# Reading a minibinder's interface, one replacement at a time

The starting design is a helical minibinder of 83 residues that rests its first and third helices against a bacterial orphan protein.

Target sequence: MCQEDNMEYSPLLEVQDQTLIITQSTLSELKSFKGSDLFAELPGSVPNEKQLLTKTLESILDTLINGLLQNPSKFWVMETFLPELEIMEMQDTEAKEHFGDHLEIIMDILNIESSDGLLSYYL

Starting binder: SIPTAVANVLEELQRFVRRWEPRLNPEEKQILIDETEQLLSDMAELVREAKPENEKESIAKLRRAMRSFAMRFKIKLAAHRAQ

On binder helix 1, N8, E12 and R15 lie along the target loop running from S114 to G117, while R19 reaches the target's Y9 and Y121. On helix 3, R63, R64 and R67 face an acidic stretch of the target made up of E97, D101, E104 and D108. Further along that helix, M71 leans on the target around T93 and K96, and A70 and K74 meet it near S120.

Each variant makes one replacement in the reference, meaning the best design so far. Every structure here, and every gain or loss in binding, is a computed estimate rather than a measurement.

## R19→Y

If R19→Y is tested, it is expected to come out far behind the starting design. The arginine, on helix 1, lies against the target's Y9 and hydrogen-bonds to it. With tyrosine there, the binder cannot be placed reliably on the target, so there are no trustworthy new contacts to explain the drop.

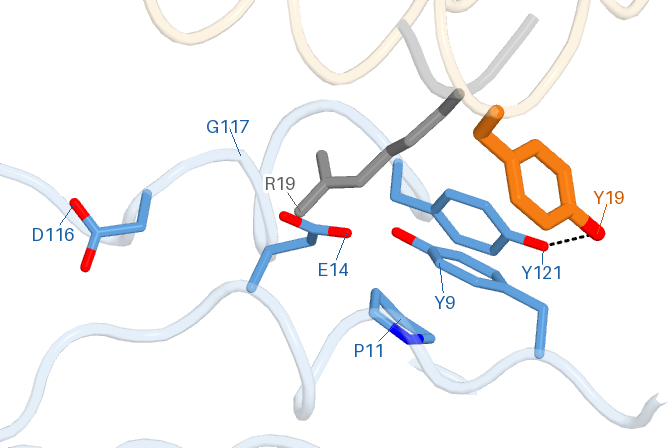
R19→Y near target residues Y9, E14 and Y121, with the old side chain in gray, the new one in orange and the target's residues in blue. These views use one predicted model apiece and draw its polar contacts as dashes; the text goes by what most predictions agree on, which may be fewer bonds.

## R64→M

For the R64→M variant, predicted binding deteriorates sharply. R64 on helix 3 forms salt bridges with the target's E97 and D101. Methionine is also long and flexible but has no charge, and the variant finds no convincing position. This acidic patch seems to need a positive partner.

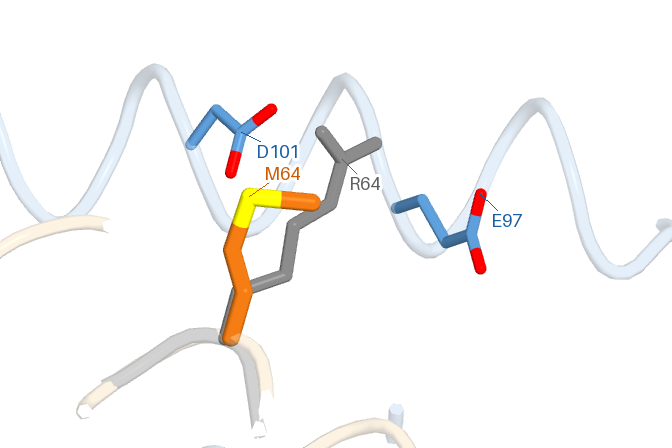
R64→M beside target E97 and D101, with the variant laid onto the earlier design's pose.

## E12→R

Carrying E12→R, the binder is predicted to attach much less firmly. E12 on helix 1 hydrogen-bonds to the target's S114 and rests on G117, whereas the arginine version has no dependable placement. Both the reversed charge and the longer side chain could sit badly against this loop. The starting design remains the reference.

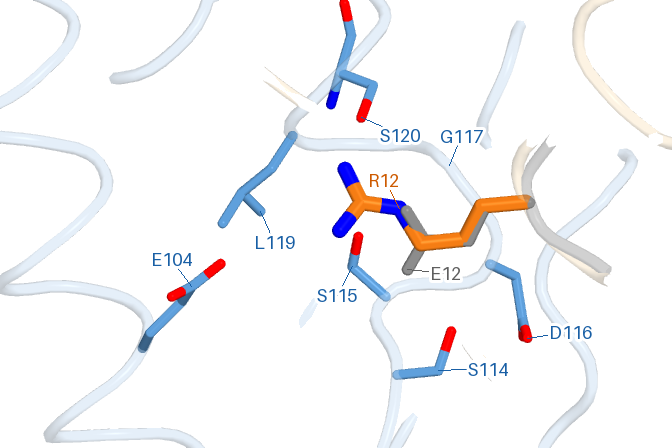
E12→R by the target's S114 to G117 loop, with the variant superimposed on the earlier pose.

## R15→I

According to the prediction, R15→I makes the binder better at holding the target. The arginine on helix 1 touches the target's D116 without forming a salt bridge. Isoleucine keeps that contact and also meets the target's E14, suggesting that compact packing is worth more here than charge, despite the acidic neighbors. This variant becomes the reference.

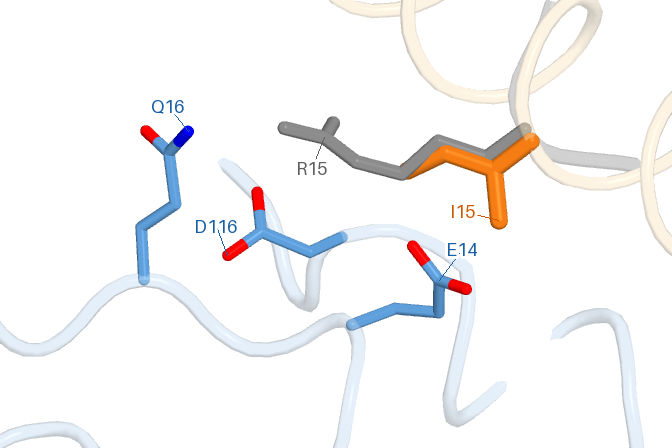
R15→I with target residues E14, Q16 and D116.

## R19→M

If R19→M is tested, it is expected to trail the new reference, where R19 still touches and hydrogen-bonds to the target's Y9. Methionine lies against both Y9 and Y121 of the target but gives up the hydrogen bond. The added packing apparently does not make up for it.

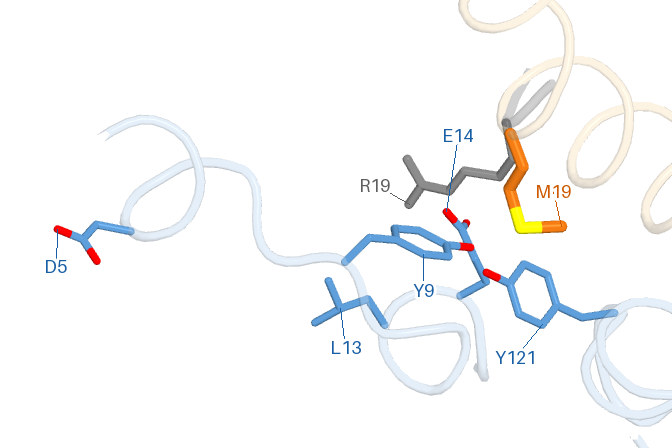
R19→M among target residues Y9, L13, E14 and Y121.

## E12→Q

For the E12→Q variant, binding is predicted to weaken. Glutamine keeps glutamate's hydrogen bond to target S114 and its packing on D116 and G117, and the binder's M71 even picks up a contact with target E97. The contacts do not explain the loss, though the missing negative charge may matter.

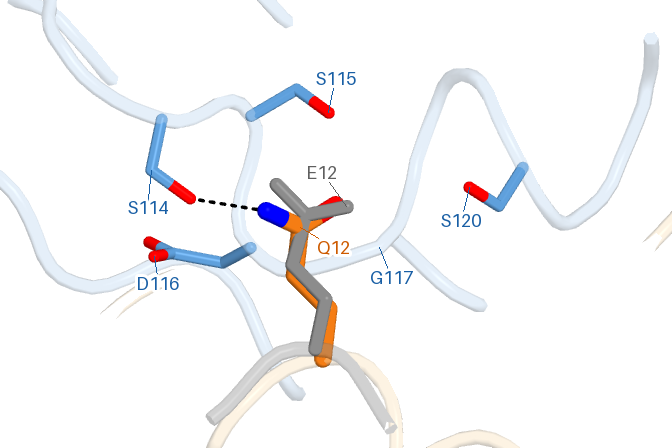
E12→Q against target residues S114, D116 and G117.

## R18→Y

With R18→Y, the binder is expected to attach less firmly. In the reference, R18 on helix 1 forms a salt bridge with the target's E14. Tyrosine makes no lasting contact with the target, so the likely cost is a charge pair lost with nothing in return.

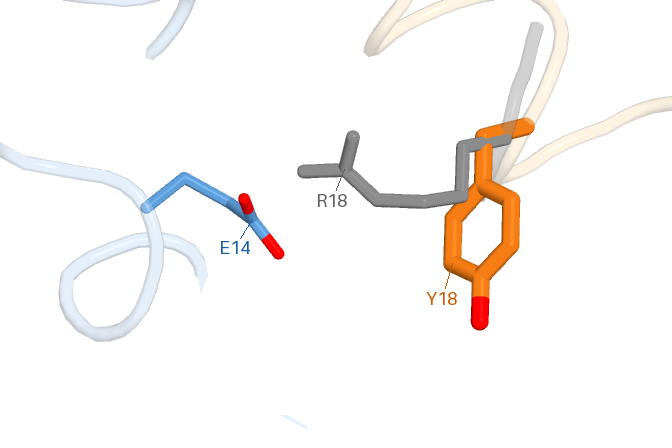
R18→Y next to the target's E14.

## R19→Y in the I15 design

According to the prediction, R19→Y makes this binder far better at holding the target. Arginine engages only the target's Y9, while tyrosine nestles against both Y9 and Y121 and hydrogen-bonds to Y121. It seems to combine the broader packing of methionine with a polar link that methionine lacks.

The same replacement fares very badly in the starting design, and the only difference is arginine versus isoleucine at binder position 15. That residue is about one helical turn away and may affect how the ring can settle. The reference now carries I15 and Y19.

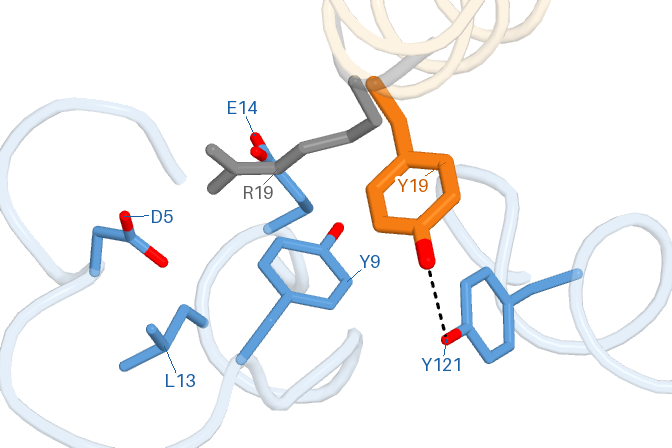
R19→Y with target residues Y9, L13, E14 and Y121.

## E11→N

If E11→N is tested, it is expected to come out ahead of the reference. E11 on helix 1 has no stable contact with the target, and asparagine only grazes the target's D116. So faint a touch explains little, but removing a negative charge near that aspartate may ease repulsion. N11 joins I15 and Y19 in the reference.

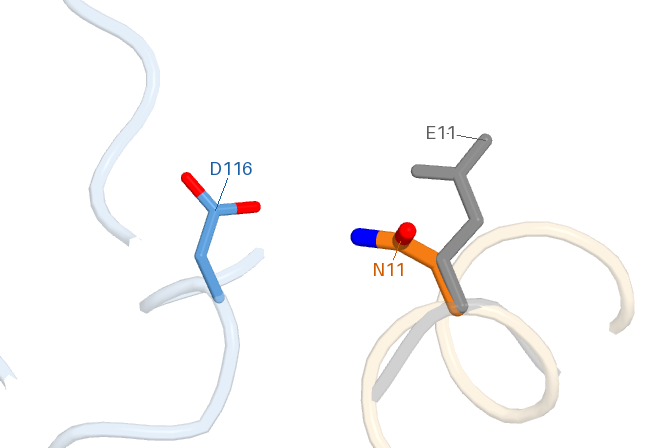
E11→N beside the target's D116.

## A70→I

For the A70→I variant, computed binding falls steeply. A70 on helix 3 sets its methyl group against the target's S120, and with isoleucine the complex has no well-defined arrangement. There is probably too little room for a larger, branched side chain.

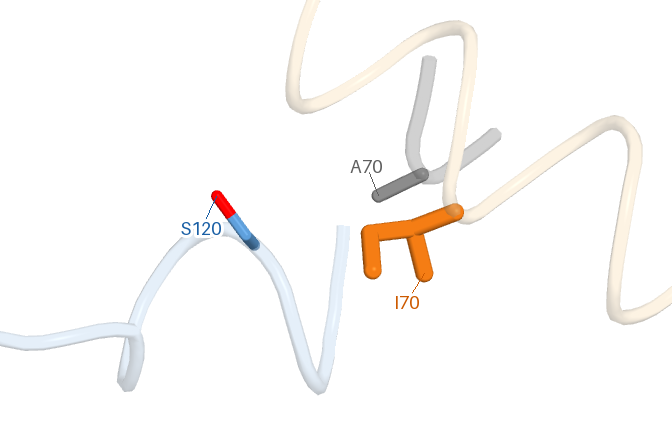
A70→I next to the target's S120.

## R63→G

Carrying R63→G, the binder is predicted to hold on far less firmly. R63 on helix 3 lies along the target's E104 and forms a salt bridge with D108. Glycine keeps neither contact, and the binder's R67 also loses its hydrogen bond to the backbone of target E97. The damage thus spreads beyond one position, perhaps helped by glycine's tendency to loosen helices.

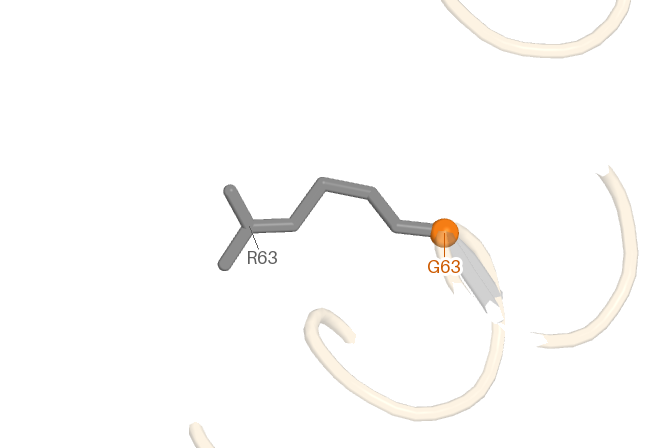
R63→G with the old binder laid onto the new pose, and no target residue close enough to be drawn.

## K74→L

According to the prediction, K74→L leaves the binder much worse at holding the target. The lysine on helix 3 hydrogen-bonds to the backbone of target S120 and Y121, near the end of the chain. Leucine's side chain cannot donate such bonds, which may be why no reliable binding position emerges.

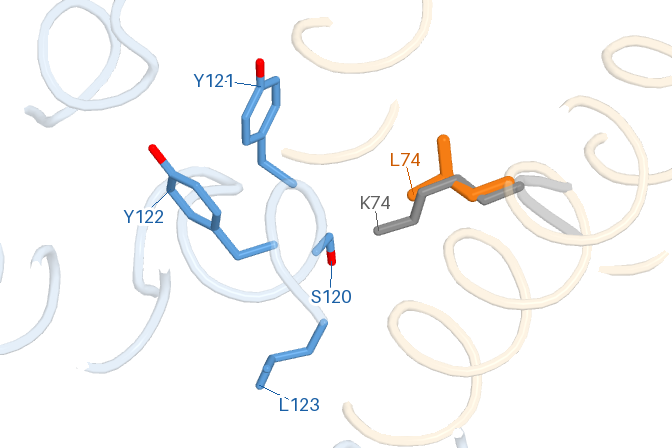
K74→L near target residues S120 to L123, with the variant placed on the earlier design's pose.

## R67→N

If R67→N is tested, it is expected to land far behind the reference. From helix 3, R67 forms salt bridges with the target's D101 and E104, hydrogen-bonds to the backbone of E97, and presses on G100 and L119. Asparagine manages only a hydrogen bond to target E104, apparently lacking the reach and charge to span this site.

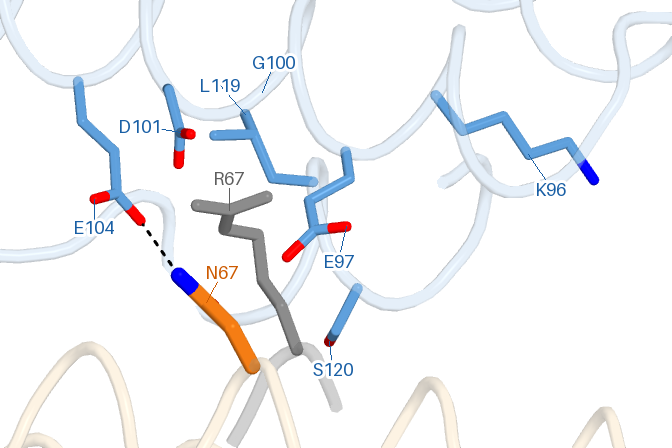
R67→N among target residues E97, G100, D101, E104 and L119.

## N11→Y

For the N11→Y variant, modelled binding deteriorates. Where asparagine just brushes the target's D116, tyrosine packs against both D116 and Q16 and hydrogen-bonds to Q16. These added contacts do not account for the result, a reminder that a busier interface need not be a better one. The reference keeps N11.

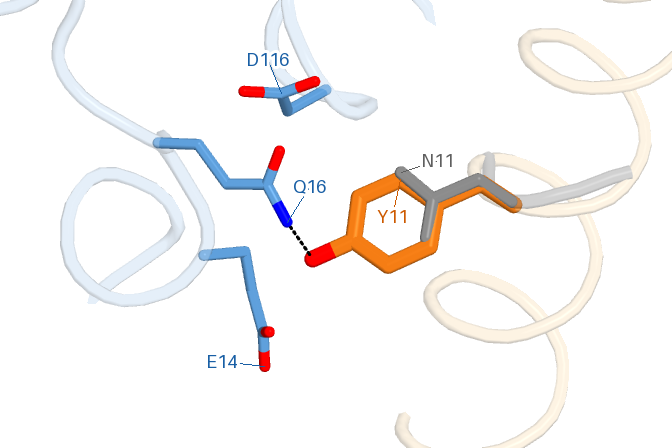
N11→Y with target residues E14, Q16 and D116.

## I15→G

With I15→G, the binder is expected to attach much more loosely. Glycine removes the side chain that rests on the target's E14 and D116, and the binder's placement becomes uncertain. Together with the arginine comparison, this suggests that position 15 benefits from compact bulk, although a less stable helix 1 could also contribute.

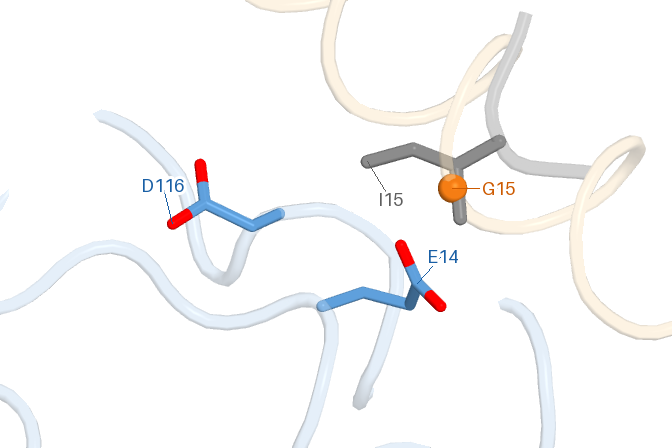
I15→G beside target residues E14 and D116.

## R67→Q

According to the prediction, R67→Q makes the binder worse at holding the target. Glutamine still reaches the target's L119 and adds a hydrogen bond to S120, but arginine's contacts with target E97, G100, D101 and E104 are gone. The setback is smaller than with asparagine, possibly because the longer side chain preserves some packing.

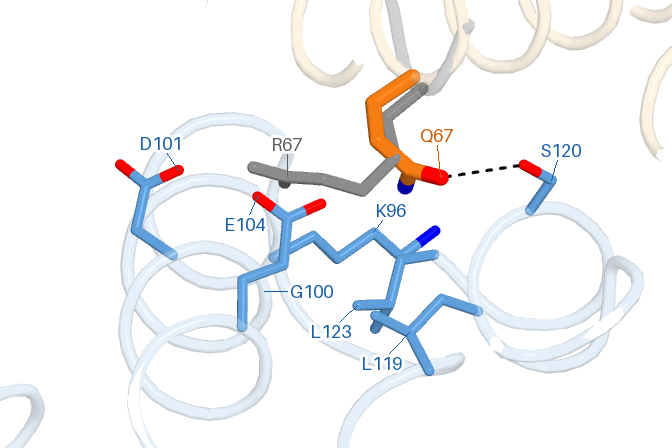
R67→Q with target residues D101, E104, L119 and S120.

## E12→S

If E12→S is tested, it is predicted to fall far short of the reference. Serine can form hydrogen bonds, but it may be too short to reach the target's S114 or cover D116 and G117 as glutamate does. The variant has no clear docking position. Since glutamine loses less, length and charge both appear to count here.

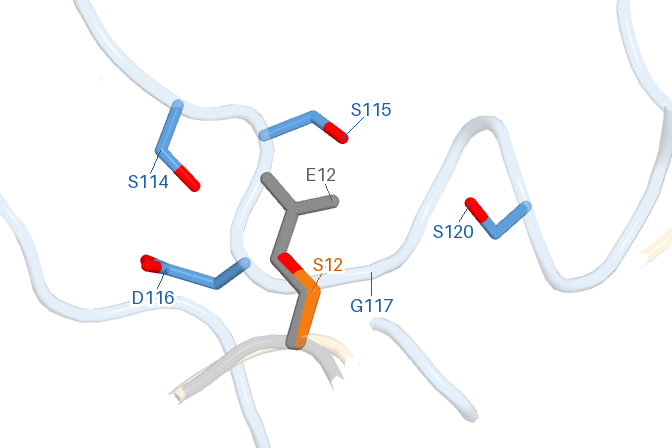
E12→S by target S114, D116 and G117, with the variant overlaid on the earlier pose.

## R67→T

For the R67→T variant, predicted binding deteriorates severely. Arginine's salt bridges, backbone hydrogen bond and packing give way to glancing contacts with the target's E104 and S120, and the binder's M71 loses touch with target K96. Like asparagine, threonine is short and neutral, which probably leaves it unable to bridge the site.

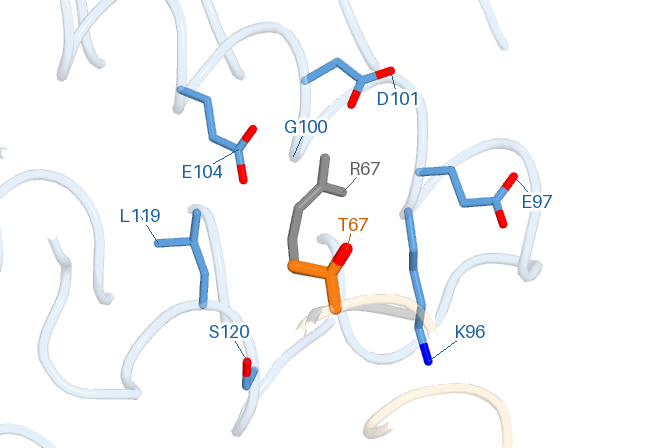
R67→T among target residues K96, D101, E104 and S120.

## The best design and what the target favors

The best design carries E11→N, R15→I and R19→Y. It is predicted to bind far better than the starting design, and its interface is modelled with confidence.

Final binder: SIPTAVANVLNELQIFVRYWEPRLNPEEKQILIDETEQLLSDMAELVREAKPENEKESIAKLRRAMRSFAMRFKIKLAAHRAQ

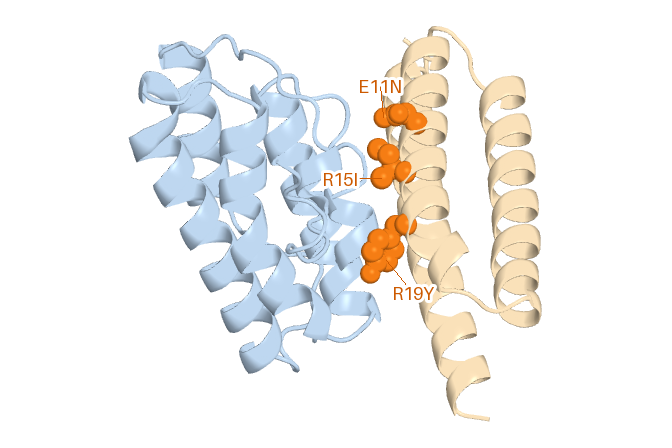
The whole final complex, with the target in pale blue, the binder in pale orange and the side chains that differ from the start as orange spheres.

On binder helix 3, the predictions favor long, positive side chains: R63, R64 and R67 against the target's acidic helix, and K74 reaching the backbone of target S120 and Y121. Every neutral replacement tried at these positions loses ground. Binder position 70 appears to need something small, such as alanine. M71 adds packing, though no variant tests its importance.

On binder helix 1, they favor glutamate at 12 for the target's S114 loop, isoleucine at 15 for compact packing, and arginine at 18 to pair with target E14. Tyrosine at 19 suits the target's Y9 and Y121 when the binder has I15, but not when it has R15. At binder position 11, a modest neutral asparagine does better than either glutamate or tyrosine.

The changes to avoid are removing the charges that form salt bridges, shortening side chains that must reach the target, cutting interface residues back to glycine, and crowding the close approach to the target's S120.